# Designing a nanobody against an archaeal trans-aconitate 2-methyltransferase

Target sequence: MINTNDLTSDYIRDLNPKEVLDLGCGKGRISLMFLKKGSNVVGVDKKTNEICQKNFKFINSDILDFKIDKKYDLIIASLVLHFLEKSDAIRIIRDIKENTSENGYNLLLCLSKKDDFYKKGNFYPDLDEVKKIYSDWKIVKSTQDFTPIEEHGGLKPHRHNIVFVLAKK

Starting nanobody (the binder), with both chains numbered sequentially: EVQLVESGGGLVQPGGSLRLSCTASGMGDGAYMMGWYRQAPGNQRELAATITSGGSAYYADSVKGRFTISRDKNTVYLQMNSLKPEDTAVYYCHLWIQRSRSDESEYWGQGTQVTVSS

This is the structural model for those sequences.
């Protein structure tokens, strides 16, 4: 049984970045993991969260409007790019690649075209598409798989198809 | 504002058919599930059928093979064949939609009565 929390925890265990950018950080689950490791984390989201730690900086912004103004050792885009039109998502990926430090990482968690909530025109890549975007980097870890059918008391059955890539510059 | 307008219920004999429709005005773009839940007197509301924005359909075991859900733009249809007295219930249209990571909403229709009786 695979869920996104277990998947991200497994893949980030060996990373110890100094400067982290978490695009679309939400409630900050991934940000908190790196804060506990001693990283400085910048989280960007349209909706605030409750994280109150000295090495965390929250920026209230749409990720489409956020300007990356320094290099980061790790940039994360987890379960956020599928809300964007494909061209916007590609532009954001180019920007995060350009603003990653040498020997730094990008971590993408995406939904594929096999996802129950696939929307034509938005960014729903298969694994090979993400690997092609990162063909000039080293793919450290990657996978594509279905989640179990998710149900909320039997009322909202659905299933996701997850694409995960950890790439090194 | 999102509004769900249901139609197509009524009285039918066992073995008959009905087609329900539900139109979601004002829903906008997003990831969604849209479909039908039903509630018989004295029972809890239960899933009958849903369809996702990606086109996957999910059915309660009690209606599989007899009901077919389909979608055309912002309207969903429930084709109910081989109806049984046990299908008698109020059928509620349901929409769950997520427009962004932090913007999700849930809407219910007013319900339409389906009665299967000789």
């Amino acid at each position: 049984m695979i869920n996104t929390n277990d998947l991200t925890s497994d893949y980030i265990r060996d990373l110890n970045p100094k400067e982290v950018l978490d695009l679309g950080c939400g409630k900050g689950r991934i940000s908190l993991m790196f804060l506990k490791k001693g990283s400085n984390v910048v989280g960007v989201d349209k909706k605030t969260n409750e994280i109150c730690q000295k090495n965390f900086k929250f920026i209230n912004s749409d990720i489409l409007d956020f300007k990356i103004d320094k290099k980061y050792d790790l940039i994360i885009a987890s379960l956020v790019l599928h809300f964007l039109e494909k061209s916007d998502a590609i532009r954001i990926i180019r920007d995060i690649k350009e603003n990653t430090s040498e020997n730094g990482y990008n971590l993408l968690l995406c939904l594929s075209k096999k996802d129950d909530f696939y929307k034509k025109g938005n960014f729903y890549p298969d694994l090979d598409e993400v690997k092609k975007i990162y063909s000039d980097w080293k793919i450290v870890k990657s996978t594509q798989d279905f989640t179990p059918i998710e149900e909320h008391g039997g009322l909202k059955p659905h299933r996701h198809n997850i694409v995960f890539v950890l790439a090194k510059k | 504002e999102v509004q769900l307008v249901e139609s197509g219920g009524g009285l039918v004999q066992p073995g008959g058919s009905l087609r329900l429709s539900c139109t979601a005005s004002g829903m906008g773009d997003g990831a969604y599930m849209m479909g039908w839940y039903r509630q018989a007197p004295g029972n809890q509301r239960e899933l009958a059928a849903t369809i996702t924005s990606g086109g996957s359909a999910y059915y309660a075991d009690s209606v599989k093979g007899r009901f077919t859900i389909s979608r055309d733009k912002n309207t969903v249809y429930l084709q109910m064949n081989s109806l049984k007295p046990e299908d008698t219930a109020v059928y509620y249209c349901h929409l769950w939609i997520q427009r962004s990571r932090s913007d999700e909403s849930e809407y219910w229709g007013q319900g339409t009565q389906v009665t299967v009786s000789s």

Every structure and binding outcome described here is a computational prediction, not a measurement.

## Q98F

Does Q98F help, hurt or make no difference?

It is predicted to make little difference. In the binder's CDR3, Q98 rests against target F83, whereas phenylalanine lies against target F117. Binder W96 loses its own contact with F117, and binder R101 leaves F83. The new ring seems to redistribute packing without adding to it, and the starting sequence remains the best design so far.

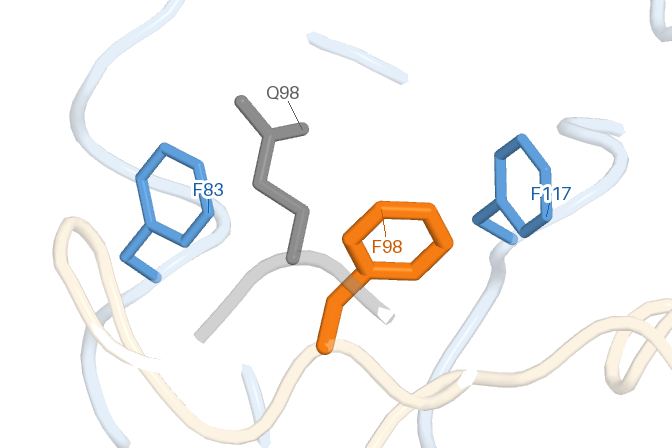
Q98F beside target F83 and F117, with the old side chain in gray, the new one in orange and target residues in blue. These views use one predicted model apiece and draw its polar contacts as dashes; only those that persist from model to model count as bonds in the text.

## G55M + R99W + R101Q

Is G55M + R99W + R101Q likely to harm binding?

No, it is likely neutral. Binder position 55, in CDR2, only grazes target D116 before and after, and the same holds for CDR3 position 99 and target F83. Binder R101 packs against target G24 and F83 and hydrogen-bonds to the G24 backbone, while the shorter glutamine merely brushes L79 and F83. That loss has no evident cost in this combination. The variant is not kept.

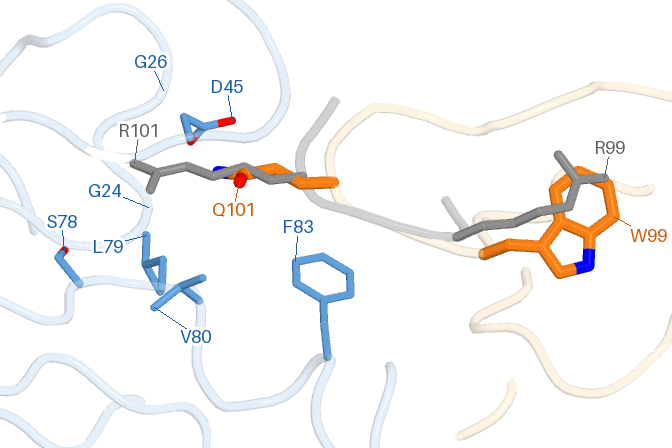
R101Q and R99W near target G24, S78, L79, V80 and F83.

## D29Y + W96Q

Is a gain, a loss or no change expected from D29Y + W96Q?

A large predicted loss. Binder D29, in CDR1, forms a salt bridge with target K119, and W96, in CDR3, lies against target F117. The variant cannot be placed on the target with confidence, so its contacts are unknown. Removing the negative charge, the large aromatic surface or both could be responsible. D29 and W96 stay.

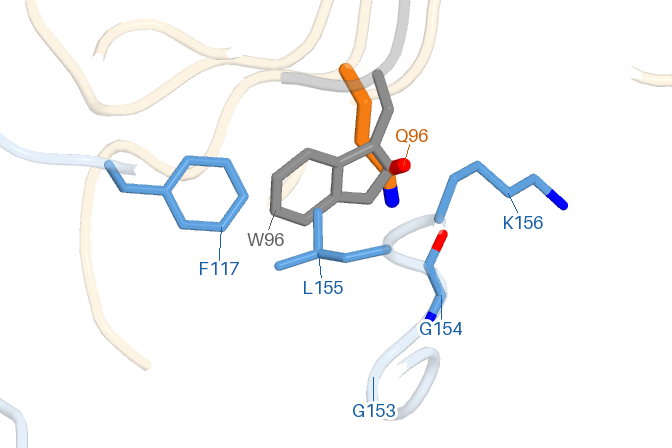
W96Q near target F117, G153, G154, L155 and K156.

## S53I

What does S53I do to binding?

Predicted binding becomes stronger. Serine at this CDR2 position hardly reaches target D116, F117 and Y118, but isoleucine packs against F117 and K119. Its larger nonpolar side chain probably suits the phenyl ring and the hydrocarbon stretch of the lysine.

Elsewhere, binder S56 gains packing with target D116, W96 with target H152, and S102 gains a hydrogen bond to target D45. Binder D29 loses packing with target K119, R101 leaves target F83, and G54 gives up its backbone hydrogen bond to D116. This variant becomes the best design so far.

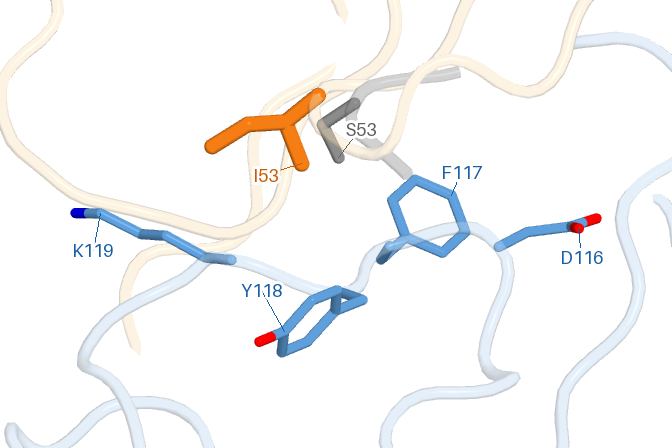
S53I beside target D116, F117, Y118 and K119.

## A57K + E106D

What is the expected outcome of A57K + E106D?

Probably improved binding. Binder position 57, in CDR2, has no lasting contact with the target as either residue. In CDR3, E106 starts out paired with target K156, but in the best design so far it only skims target G153. Aspartate restores the salt bridge, perhaps because its shorter side chain holds the charge in a better place.

Binder G54 also regains its backbone bond to target D116, while W96 leaves target H152. The replacements are not tested separately, so neither can take the credit. Both are carried forward.

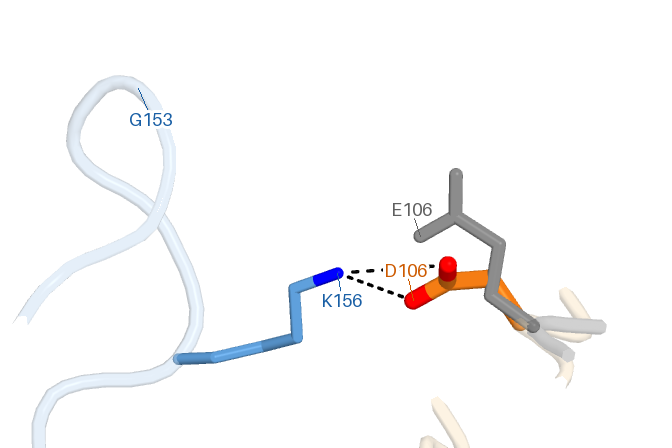
E106D near target G153 and K156.

## R99Y

Is R99Y bad news for binding?

Yes, predicted binding suffers badly. Arginine and tyrosine alike make only glancing contact with target F83 from this CDR3 position. The losses appear elsewhere: binder framework residue Y37 no longer packs against target L155, nor binder R101 against target V80. An indirect shift of the loop is possible, but the contacts at 99 do not explain the result. R99 stays.

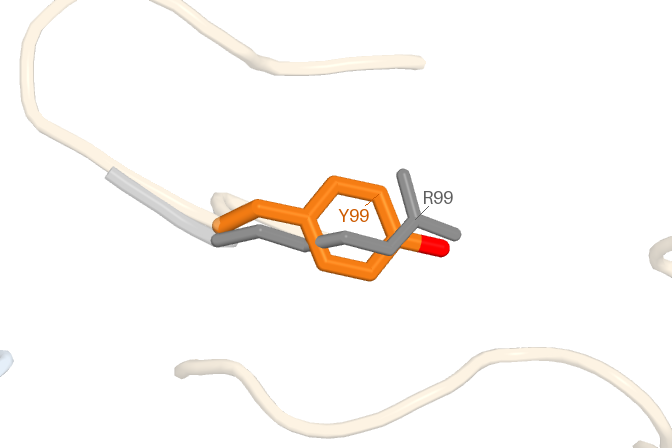
R99Y, with no target residue close enough to be drawn.

## M33L

Does M33L help or hurt, or is it neutral?

It is predicted to hurt a great deal. From the binder's CDR1, M33 reaches target F117, K156 and H158, and leucine keeps only K156. Binder Y32 picks up F117, but A31 loses it, and binder S56 and R101 lose packing with target D116 and V80, respectively. Since leucine is also hydrophobic, the likely problem is a shape that fits poorly against F117. The replacement is dropped.

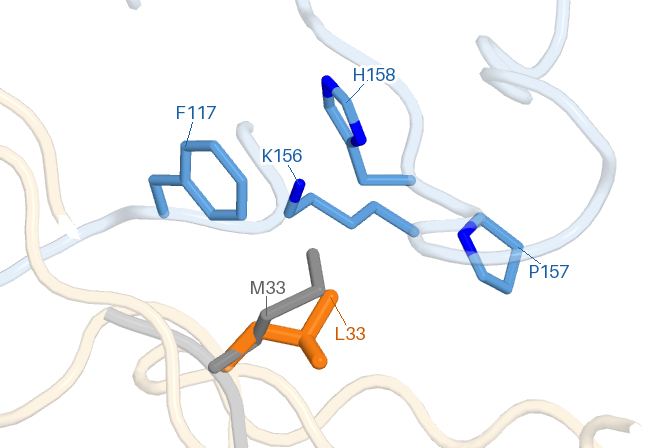
M33L among target F117, K156, P157 and H158.

## A31I + M33I + I53N

Is A31I + M33I + I53N likely to be harmful?

No, it is likely beneficial. In the binder's CDR1, A31 touches only target F117, whereas I31 also reaches H82 and F83, spreading nonpolar surface across these rings. I33 gives up methionine's contact with target H158 but, unlike leucine, holds both F117 and K156.

In CDR2, N53 loses isoleucine's packing with target K119, stays against F117 and hydrogen-bonds to the backbone of F117 and Y118. A small amide is well suited to the exposed backbone of a loop. Binder H94 loses contact with target K156, and R101 with target V80. The gain belongs to the replacements as a group, and together they become the best design so far.

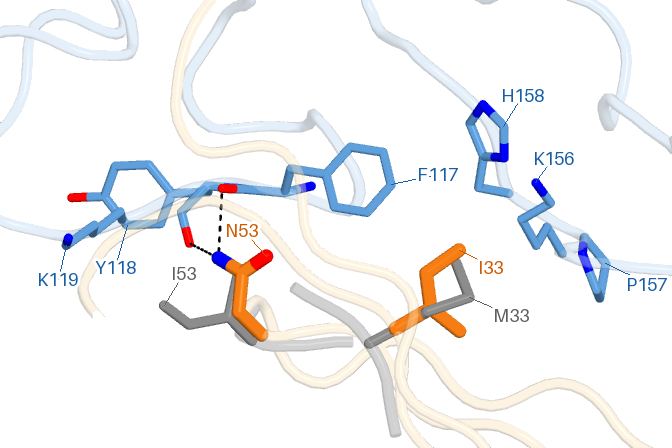
M33I and I53N near target F117, Y118, K119, K156 and H158.

## S56V

Does S56V bring a gain, a loss or no change?

Essentially no change is predicted. Binder S56, in CDR2, both packs against and hydrogen-bonds to target D116. Valine, lacking a hydroxyl, keeps only the packing. Binder N53 also loses its bond to the target Y118 backbone, and G54 its bond to D116. The extra nonpolar surface may compensate, or these bonds may contribute little. S56 stays.

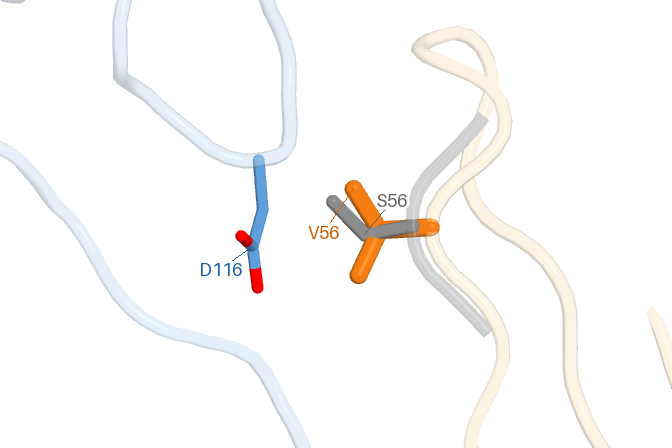
S56V beside target D116.

## S102P

What consequence does S102P have for binding?

Modelled binding becomes far weaker. Binder S102, in CDR3, hydrogen-bonds to target D45 and rests against K47. With proline, no reliable binding arrangement emerges. Proline removes the hydroxyl and the backbone NH, and its ring restricts the backbone, so it may prevent the loop from taking its bound shape. The variant is set aside.

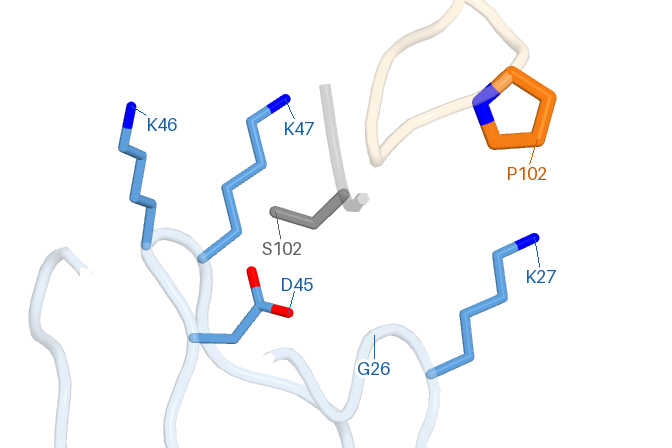
S102P, with the variant laid onto the earlier design's pose, near target G26, D45, K46 and K47.

## T52L

What binding outcome is expected from T52L?

Probably much diminished binding. Binder T52, in CDR2, packs against target D116 and F117 and hydrogen-bonds to the D116 backbone. Leucine keeps the packing but cannot make that bond. The binder's framework loosens too: Y37 loses its packing with target L155 and its bond to the K156 backbone, and L47 leaves target P157. This suggests that a bulkier, nonpolar residue here changes how the whole nanobody sits. T52 is retained.

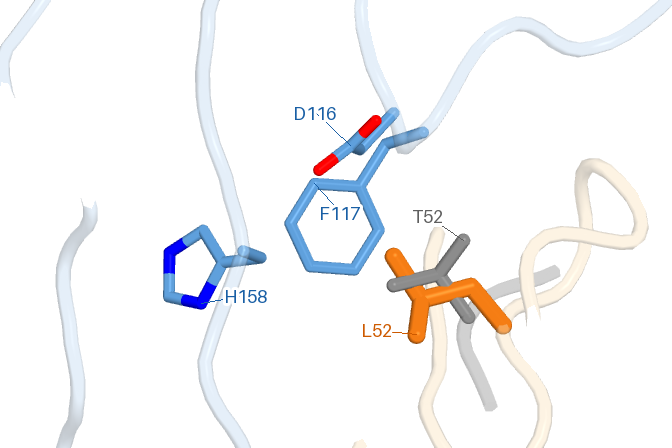
T52L near target D116, F117 and H158.

## I31L + I33M + S56A

Does I31L + I33M + S56A spell trouble for binding?

No, the prediction is about the same. In the binder's CDR1, L31 covers target H82, F83 and F117 just as isoleucine does, and M33 regains H158 while keeping F117 and K156. In CDR2, A56 stays against target D116 without serine's hydrogen bond. Binder Y37 switches its hydrogen bond from the backbone of target K156 to that of L155. The packing is largely preserved, which probably explains the tie. The best design so far is unchanged.

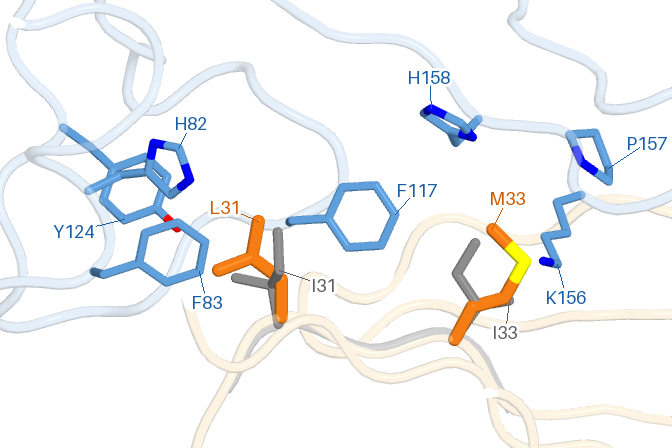
I31L and I33M near target H82, F83, F117, K156 and H158.

## R99L + R101G

How does R99L + R101G rate: helpful, harmful or neutral?

Very harmful, according to the prediction. Binder position 99 remains at the fringe of target F83. In the best design so far, binder R101 extends from CDR3 to target G24 and L79 and hydrogen-bonds to the S78 backbone. Glycine loses all of this and only grazes F83.

The missing side chain, or a floppier loop, is a plausible cause. However, glutamine at 101 is tolerated in an earlier combination, and position 99 can matter despite its sparse contacts, so the blame is uncertain. Neither replacement is kept.

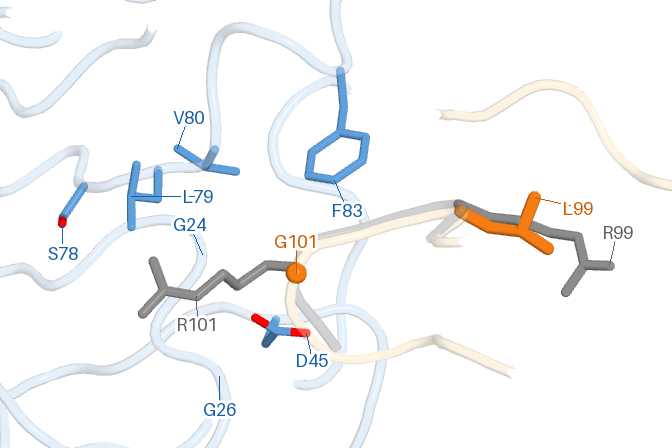
R101G and R99L near target G24, S78, L79, V80 and F83.

## R99Y, with I31, I33 and N53 in place

Is R99Y likely to harm binding in this design?

No, here it is likely neutral. Both side chains again only brush target F83, but this time no contacts are lost elsewhere. The same replacement is very costly before binder I31, I33 and N53 arrive, so its effect appears to depend on the rest of the design. With nothing gained, R99 stays.

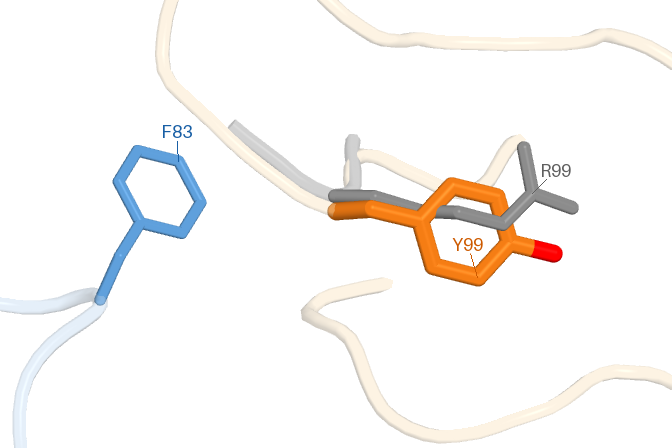
R99Y beside target F83.

## S102G

Is S102G a gain, a loss or neither?

Neither, in the prediction. Glycine gives up the hydrogen bond from binder S102 to target D45 and its packing with K47, only skimming those residues and G26. The hydroxyl therefore seems dispensable, which suggests that proline's trouble at this CDR3 position comes from its ring and constrained backbone. S102 is kept.

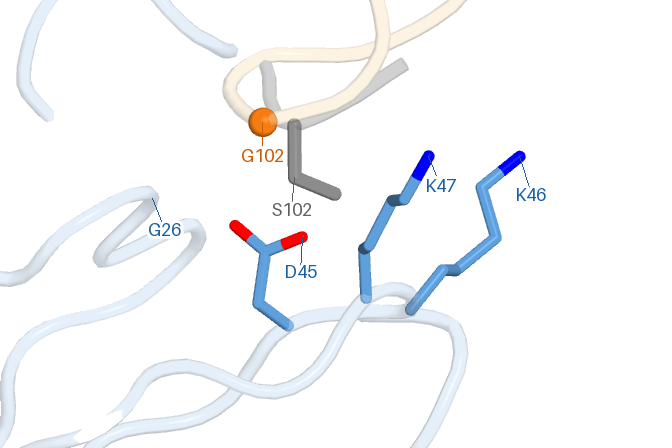
S102G near target G26, D45, K46 and K47.

## N53Q + S56T

How does N53Q + S56T affect binding?

Binding is predicted to become much weaker. In the binder's CDR2, Q53 lies against target K119, abandoning asparagine's packing with F117 and its bonds to the F117 and Y118 backbone. T56 preserves serine's hydrogen bond and packing with target D116, although binder Y58 loses its own packing there.

Because position 56 tolerates other residues, glutamine is the likelier cause, its extra carbon perhaps carrying the amide past its partners. The pair is not separated, and neither replacement is kept.

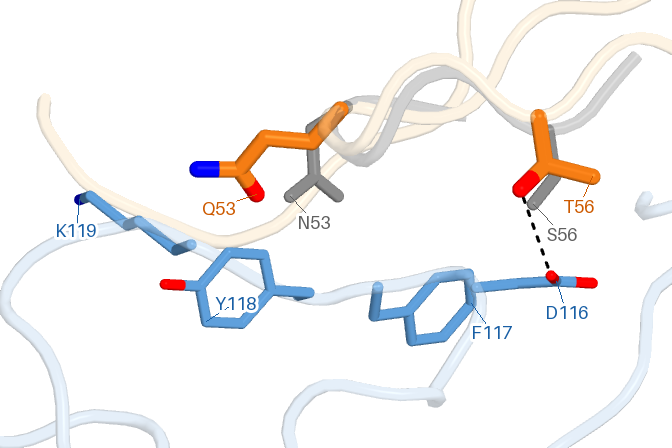
N53Q and S56T near target D116, F117, Y118 and K119.

## The resulting design

The best design overall carries A31I + M33I + S53N + A57K + E106D. It is predicted to bind far better than the start, with a confidently modelled interface.

Final sequence: EVQLVESGGGLVQPGGSLRLSCTASGMGDGIYIMGWYRQAPGNQRELAATITNGGSKYYADSVKGRFTISRDKNTVYLQMNSLKPEDTAVYYCHLWIQRSRSDESDYWGQGTQVTVSS

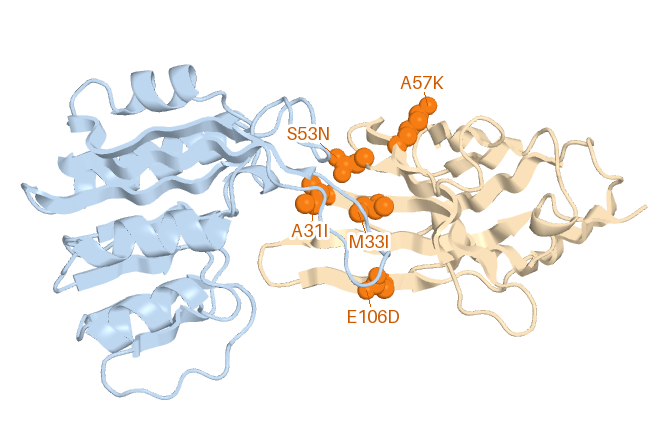
The whole final complex, with the target in pale blue, the binder in pale orange and side chains that differ from the start as orange spheres.

## What this target wants from a binder

The predictions favor nonpolar packing around target F117. Binder position 31 suits isoleucine or leucine, which also reach target H82 and F83. Position 33 suits isoleucine or methionine, which span target F117 and K156, and W96 touches the same pair.

Along the target's D116 to K119 loop, they favor compact polar residues: binder T52 and N53 bond to the backbone, with G54 and Y58 also bonding to D116. Isoleucine at 53 is an alternative that beats serine. Binder D29 supplies a negative charge for target K119, and framework Y37 and L47 hold the target's L155 to P157 stretch.

In CDR3, the favored design keeps R101 reaching toward target G24, S78 and L79, with serine or glycine suitable at 102. Binder D106 arrives with K57 in an improved variant, though its salt bridge is not among the final contacts. Binder positions 56 and 98 show some tolerance, while 99 depends on context.

The predictions argue against leucine at binder position 33 or 52, proline at 102, and the combinations D29Y + W96Q, R99L + R101G and N53Q + S56T.